Minibinder variants against small ribosomal subunit protein uS3

The target was small ribosomal subunit protein uS3 from Desulfotalea psychrophila.

Target sequence: MGQKVNPLGIRLNITRTWDSVWYADKDYSTFLIEDQKIRKFLKKRLSHAGLSSVKIERTGEQVRIKLFTARPGIVIGKKGAEIEILKRELEKLVSRKVTLDIQEVRRPEADAQLVADNIAQQLARRVAFRRAMKKAVSSALRFGVQGIKIACSGRLGGAEMSRCEWVREGRVPLHTLRADVDYALSESHTTYGIIGVKVWIFKGEVLSDKDKGAVAQ

Starting binder sequence: SLEEKIDKYEEIMDKLDPFIVIAPDKMIEGKKEGNKEKYEFFAKIYNKLEEIDDKVWRLQLEAIKQQ

This is the structural model for those sequences.
Amino acid sequence: MGQKVNPLGIRLNITRTWDSVWYADKDYSTFLIEDQKIRKFLKKRLSHAGLSSVKIERTGEQVRIKLFTARPGIVIGKKGAEIEILKRELEKLVSRKVTLDIQEVRRPEADAQLVADNIAQQLARRVAFRRAMKKAVSSALRFGVQGIKIACSGRLGGAEMSRCEWVREGRVPLHTLRADVDYALSESHTTYGIIGVKVWIFKGEVLSDKDKGAVAQ
Amino acid sequence: SLEEKIDKYEEIMDKLDPFIVIAPDKMIEGKKEGNKEKYEFFAKIYNKLEEIDDKVWRLQLEAIKQQ
């Protein structure tokens, strides 16, 4: 039973844009639910290896999962032992054949998700929140990003009232469609509540085909 | 070298961090005890440490920009 989806909803939503997905294709809504289970599992399972992103591709009877990690060696394990365990856990979770592809994040200090997760971990271990933000800014700039913004929201330093504090260095053009801005959100679970950590990293503008042609000459 | 300067500034800020973390705890203790002198003492220390940390950080950022 195919159902039309709202085209405006498609343009305004990310992966869950389709209100009519639930009615249209039984496999489609099942796959969306499975994708969320996979992502939640992997985020928890691979937190120590540094998981930047997960890309899921479905081709017929199998699920291809591409993992972008700071530490691929930890994910793979000695002689591939750990990746085989992970594959089996994922196949049990989705009841389908799973193919894993491990990609390295070469500049973790310039990856918004890894930076956000690192700050969140420091805040849970009582590192000063300003120090964590400043250190991440310095590291990102050392690795050549064009700009970085970090915002922490919550009961910062155990304060009674929640507040938002942020730092920004360089350019972070949040309203430019051609800007390559890497954004991430992470949560730190502290004894006095949750602190939200947002990171924006500006890596440069995407070159148009016209610009690429001129450079290639 | 600029790399040595950047690393040295990082070391200084890492040495300040334990004291910056502890000072708010001592301020909270003073408030719970009704001890205004303790609260104000650690507030002064906190503010001075944050000022020094920020100045060192700005020097580090300038060194990074020169690379």

All structures and binding effects described here were predicted by computation, and none was measured in a laboratory.

1. In silico, the K65R variant's affinity improved over the starting sequence. On the binder's second helix, K65 had made no lasting contact, whereas R65 formed a salt bridge with target E169, perhaps because arginine's longer reach and broad guanidinium group suited that carboxylate. Elsewhere, binder D14 took over from E10 in pairing with target K135, and binder E50 gained packing against target R130. This variant became the parent sequence.

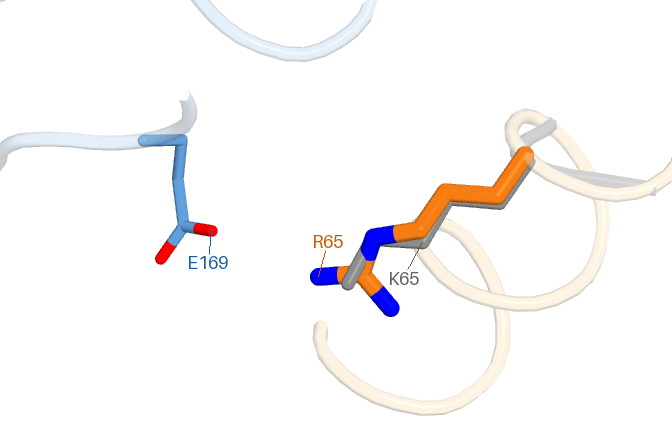
K65R beside target E169, with the old side chain in gray, the new one in orange and the target residue in blue. Each close-up shows one of several predicted models, with close polar atoms joined by dashes; only those that persist from model to model count as bonds in the text.

2. The I64T replacement was a large predicted regression from the parent sequence. Near the end of the second helix, binder I64 had rested against target S138, L141 and R142. With threonine, the binder could not be placed reliably on the target. A smaller, polar side chain was presumably a poor cover for this patch of target helix, and I64 was retained.

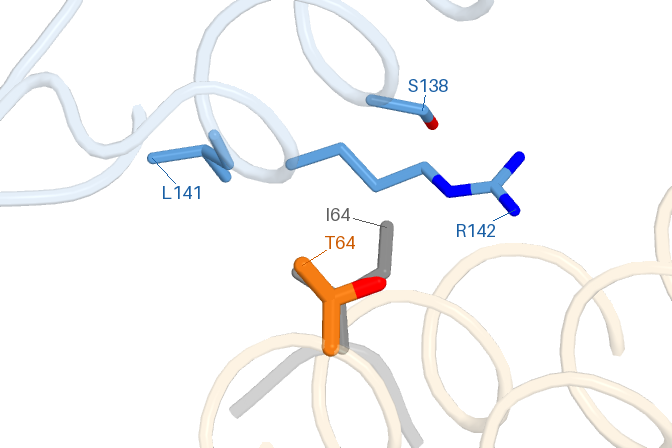
I64T with target S138, L141 and R142.

3. Following D7W and R65S, the target was predicted to be bound less well than by the parent sequence. Binder D7, on the first helix, had formed a salt bridge with target R142, as binder R65 had with target E169. Neither new residue kept a steady contact. Lost charge pairing was a plausible cause, though the cost could not be divided between the replacements. Both were dropped.

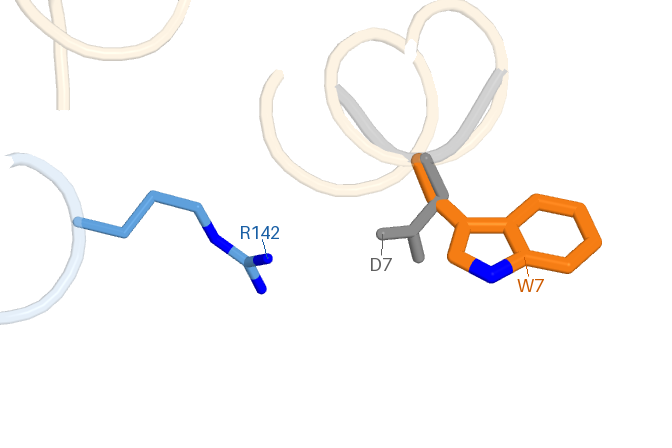
D7W with target R142.

4. Predicted affinity for G30A with D53A was classed as improved. Binder position 30, on the first helix, had no stable target contact as either residue. On the second helix, D53A gave up a salt bridge to target K134, and binder D14 also lost its pairing with target K135. The contacts therefore did not explain the gain. Alanine's preference for helices may have helped at either site. The double variant became the parent sequence.

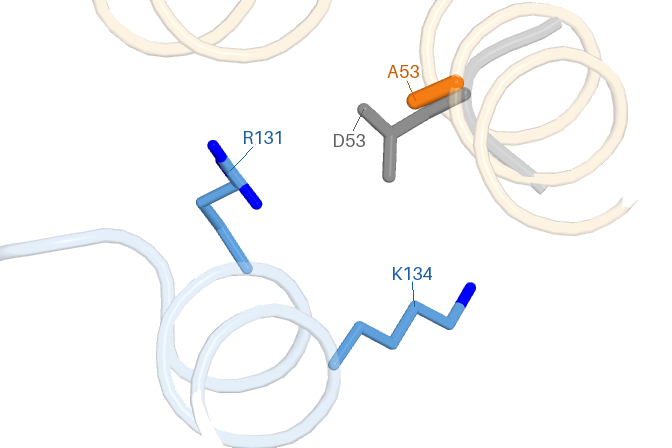
D53A with target R131 and K134.

5. The E50M variant was modelled as a probably worse binder than the parent sequence. Binder E50, on the second helix, had formed a salt bridge with target R130. Methionine still lay against that arginine but offered no charge, which suggested that packing alone could not stand in for the carboxylate. E50 stayed.

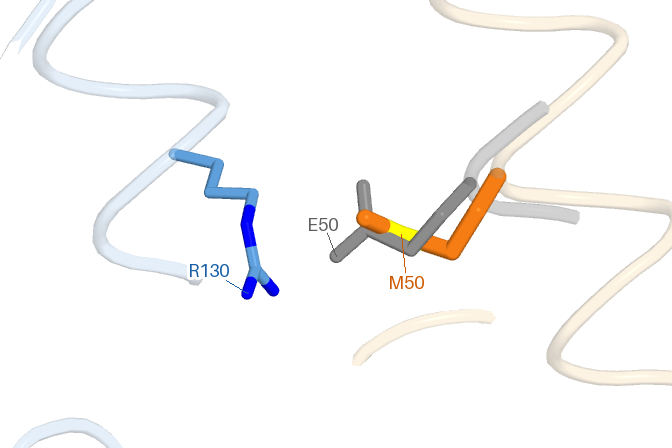
E50M with target R130.

6. With M13L and W57F, computed affinity declined relative to the parent sequence. Binder residue 13, on the first helix, leaned on target R131 before and after. On the second helix, W57 had hydrogen-bonded to target S138 and the K134 backbone while lying against K134, V137 and E169. Phenylalanine kept only the packing with K134 and V137. Its smaller ring, lacking a hydrogen-bond donor, may have been responsible, but an effect of M13L could not be excluded. Neither was kept.

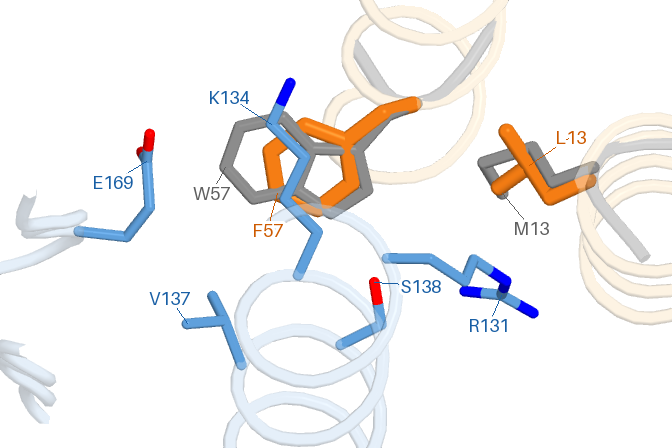
W57F and M13L with target R131, K134, V137, S138 and E169.

7. The P24Q replacement registered as a predicted improvement on the parent sequence. Binder P24, in the first helix, had no persistent partner, while glutamine reached G157 in a target loop and packed against it. The gain may have come from this added contact, from removing a proline that constrained the helix, or from both. Q24 joined R65, A30 and A53 in the parent sequence.

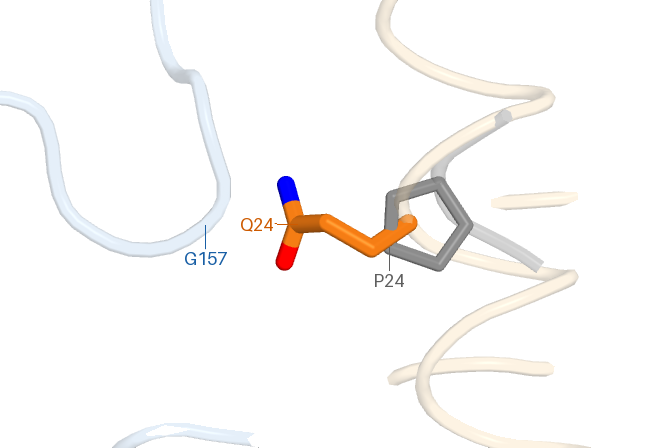
P24Q with target G157.

8. Following W57Q, the target was expected to be bound far more weakly than by the parent sequence. Glutamine preserved the hydrogen bonds to target S138 and the K134 backbone and still touched K134, but lost tryptophan's packing against V137 and E169. Binder V21 also left target A128, while binder D14 regained its bridge to target K135. Hydrogen bonding alone thus seemed insufficient at position 57 without a broad aromatic surface. The variant was set aside.

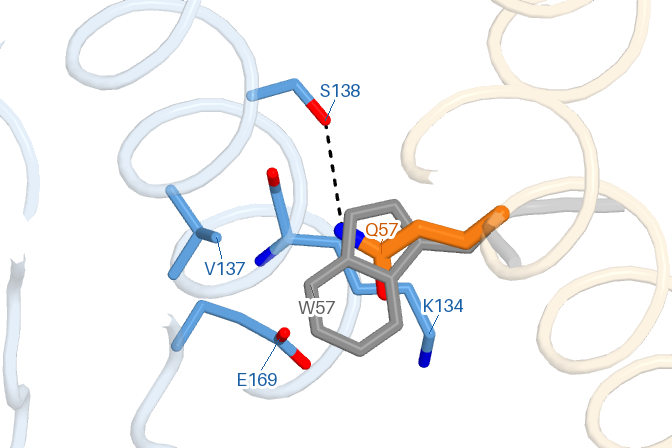
W57Q with target K134, V137, S138 and E169.

9. For D17E, predicted affinity was essentially unaltered. Binder D17, on the first helix, had hydrogen-bonded to the backbone of target A128 and rested against target R131. Glutamate did the same and added packing with A128. The site appeared to accept either length of acidic side chain, with no evident reward for the extra methylene. The parent sequence kept D17.

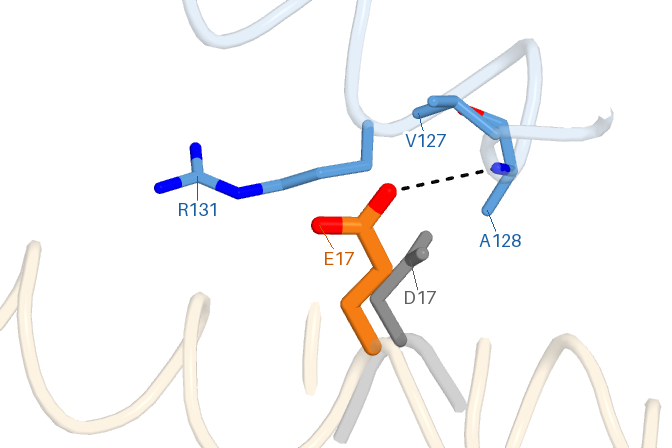
D17E with target V127, A128 and R131.

10. The variant with E50D and R58I was predicted to be a much worse binder than the parent sequence. The shorter acid at binder position 50 paired with target R131 instead of R130, and isoleucine, further along the second helix, lost the R58 salt bridge to target E169. Binder E10, M13 and D14 lost interactions with target R131, which now met binder I20, while binder D14 and D17 paired with target K135. The new contacts apparently did not compensate, though neither replacement could be blamed alone. Both were discarded.

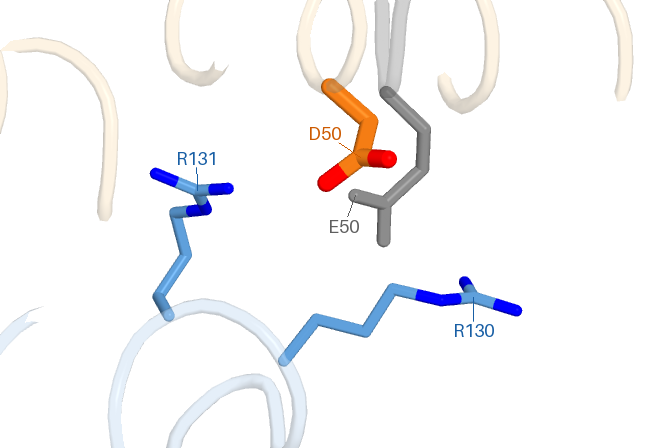
E50D with target R130 and R131.

11. In silico, the Q60T variant's affinity fell far below that of the parent sequence. Binder Q60, on the second helix, had hydrogen-bonded to target S138, which threonine only grazed. The first helix changed partners too: E10 and D14 lost their bridges to target R131, and D25 its bridge to target R126, while binder E10, D14 and D17 paired with target R142, K135 and R131, respectively. Glutamine's reach may have helped to seat the whole binder. Q60 was retained.

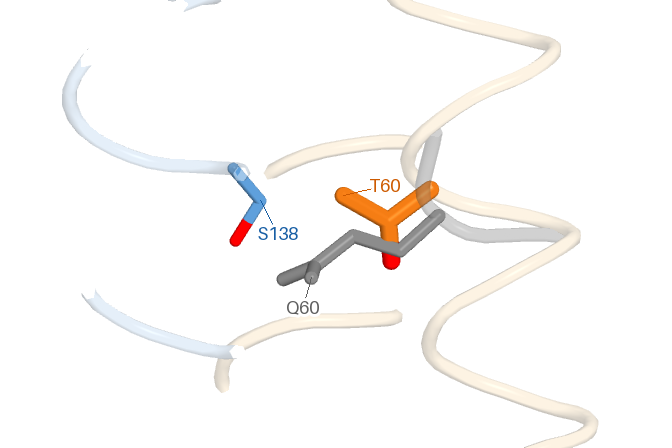
Q60T with target S138.

12. Together, M13W and W57E marked a severe computed regression from the parent sequence. Binder M13 had lain against target R131, and binder W57 had engaged target K134, V137, S138 and E169. No dependable arrangement of the complex emerged, so the new contacts were unknown. Losing the aromatic ring was a likely cause, in line with W57Q, although added bulk at position 13 may also have hurt. The pair was not carried forward.

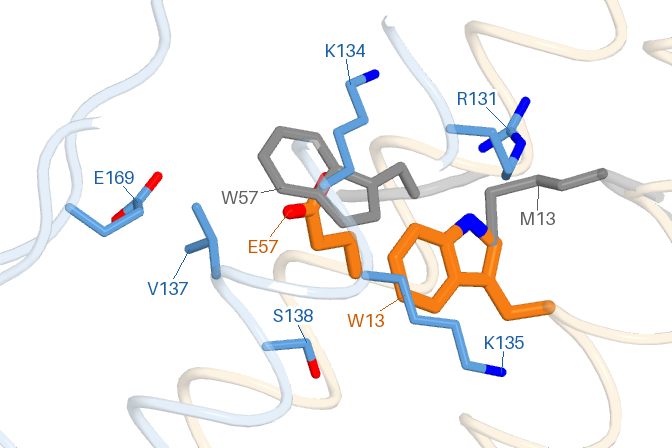
W57E and M13W with target R131, K134, K135, V137, S138 and E169.

13. After V21A, the target was predicted to be held less tightly than by the parent sequence. On the binder's first helix, V21 had sat against A128 in a target loop, and alanine no longer maintained that contact. Binder E10 gained a salt bridge to target K135, but this seemingly did not make up for the missing nonpolar packing. V21 remained in place.

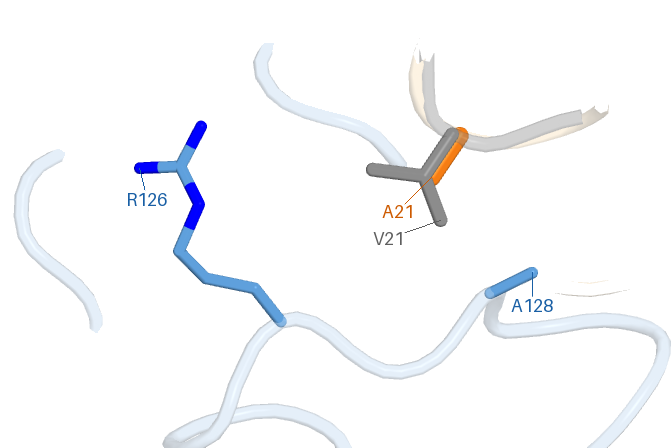
V21A with target R126 and A128.

14. Modelled affinity for D17P with L61N was heavily compromised. Binder D17 had contacted the target's A128 backbone and R131, while binder L61, on the second helix, had packed against target E169. The variant yielded no trustworthy bound structure. Proline could have distorted the first helix as well as removing a hydrogen bond, and asparagine offered less nonpolar surface than leucine, but these effects were not separated. The parent sequence stood.

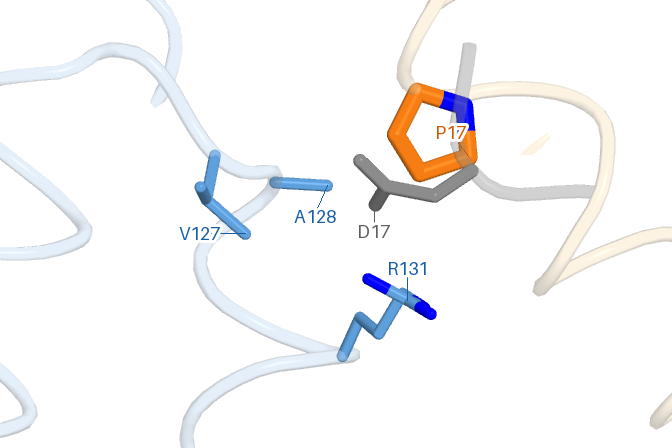
D17P with target V127, A128 and R131.

15. The prediction marked K15I as probably a neutral change. Neither lysine nor isoleucine at this position in the binder's first helix made sustained contact with the target. That likely explained why exchanging a charged side chain for a branched, nonpolar one mattered so little. The replacement was not adopted.

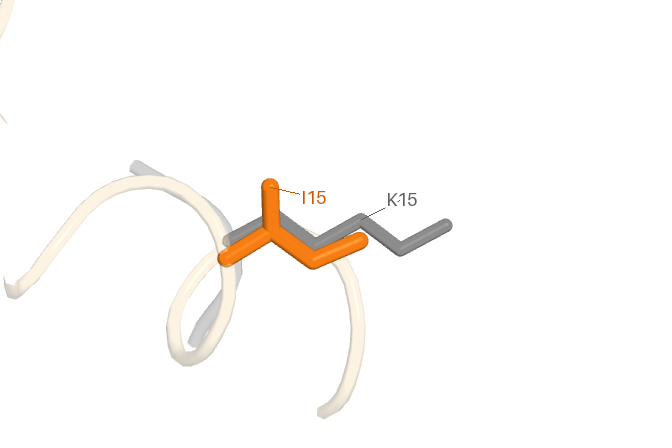
K15I, with no target residue near enough to be drawn.

16. With E10D and Q24N, computed affinity was on par with the parent sequence. On the binder's first helix, D10 kept the salt bridge and backbone hydrogen bond with target R131 but lost glutamate's packing against target K135. Binder N24 hydrogen-bonded to the backbone of target G157, where glutamine had packed. Both shorter residues may have been tolerated, or their effects may have cancelled. E10 and Q24 were kept.

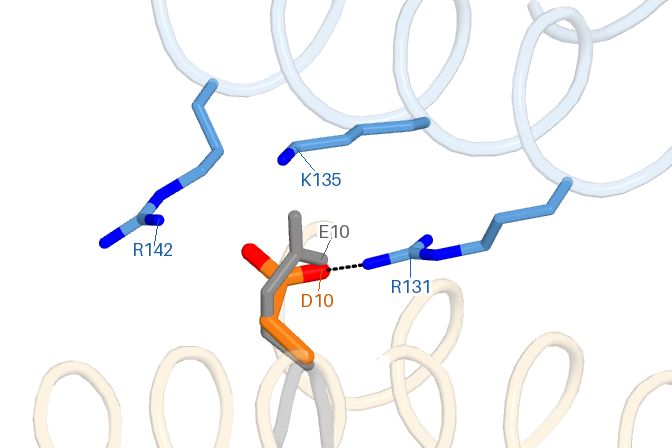
E10D with target R131, K135 and R142.

17. The Y46F replacement brought no appreciable predicted change from the parent sequence. Binder Y46, on the second helix, had hydrogen-bonded to target R130. Phenylalanine, lacking the hydroxyl, only brushed that arginine, and binder E50 lost its packing there as well. The hydrogen bond seemed dispensable, possibly because the E50 salt bridge persisted. The parent sequence retained Y46.

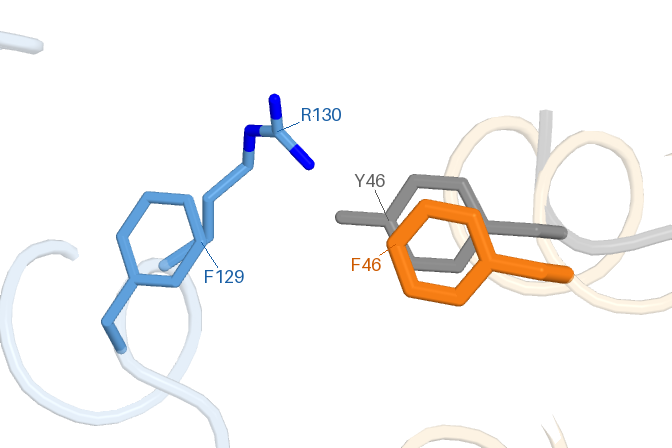
Y46F with target F129 and R130.

18. Following M13Q and W57Y, the target was expected to be bound about as well as by the parent sequence. Binder Q13 still lay against target R131 and added a hydrogen bond to it. Of tryptophan's contacts, Y57 kept only the packing with target K134. Binder D14 gained a bridge to target K135 and binder D17 gained packing with target A128, while binder E50 lost packing with target R130. The first helix's gains may have offset the smaller ring, but tyrosine was not tested alone. Neither replacement was taken up.

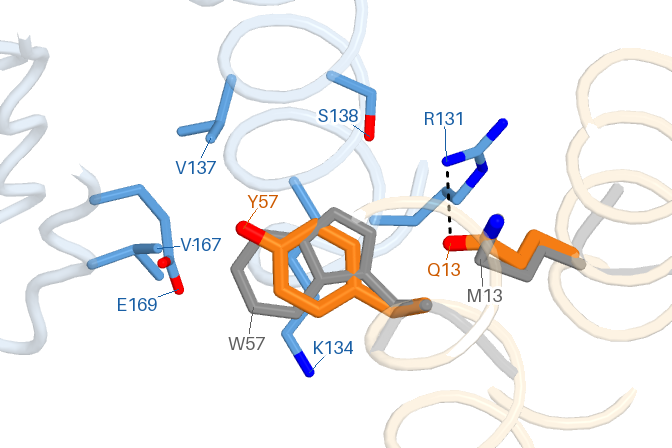
W57Y and M13Q with target R131, K134, V137, S138, V167 and E169.

The best design overall was variant 7, which carried P24Q, G30A, D53A and K65R. It was predicted to bind far better than the starting sequence, and its interface was modelled with confidence.

Final binder sequence: SLEEKIDKYEEIMDKLDPFIVIAQDKMIEAKKEGNKEKYEFFAKIYNKLEEIADKVWRLQLEAIRQQ

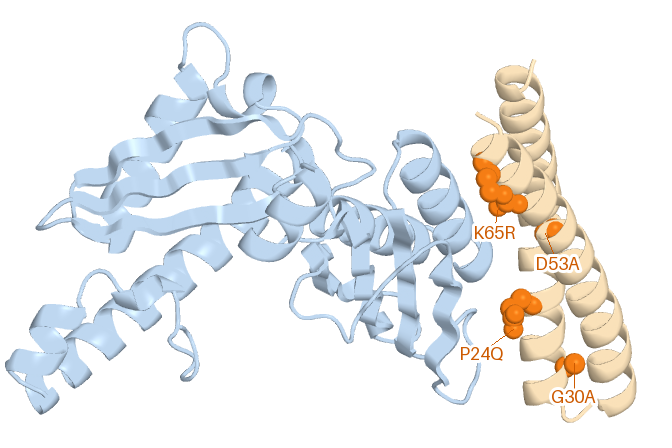
The whole final complex, with the target in pale blue, the binder in pale orange and the side chains that differ from the start as orange spheres.

Against this largely basic surface, the predictions favored a binder rich in acidic side chains. Binder E3 and D7 faced target R142, E10 and D14 faced R131, D25 faced R126, E50 faced R130, and D54 faced K134. The clearest case for charge was E50, where methionine fell short. The target's acidic E169 was met by binder R58 and R65, with arginine preferred to lysine at 65. Not every salt bridge was needed, since the design improved with alanine at binder positions 30 and 53 together.

The predictions also favored a large aromatic residue at binder position 57, with tryptophan the best supported, a long hydrogen-bonding glutamine at 60, and a bulky nonpolar residue at 64, all gathered around target S138. Toward the target's loops, they favored valine over alanine at binder position 21 and an amide side chain over proline at 24. Binder positions 15, 17 and 46 tolerated isoleucine, glutamate and phenylalanine, respectively. The changes most strongly disfavored were a nonaromatic polar residue at 57, threonine at 60 or 64, and the combinations of E50D with R58I and D17P with L61N.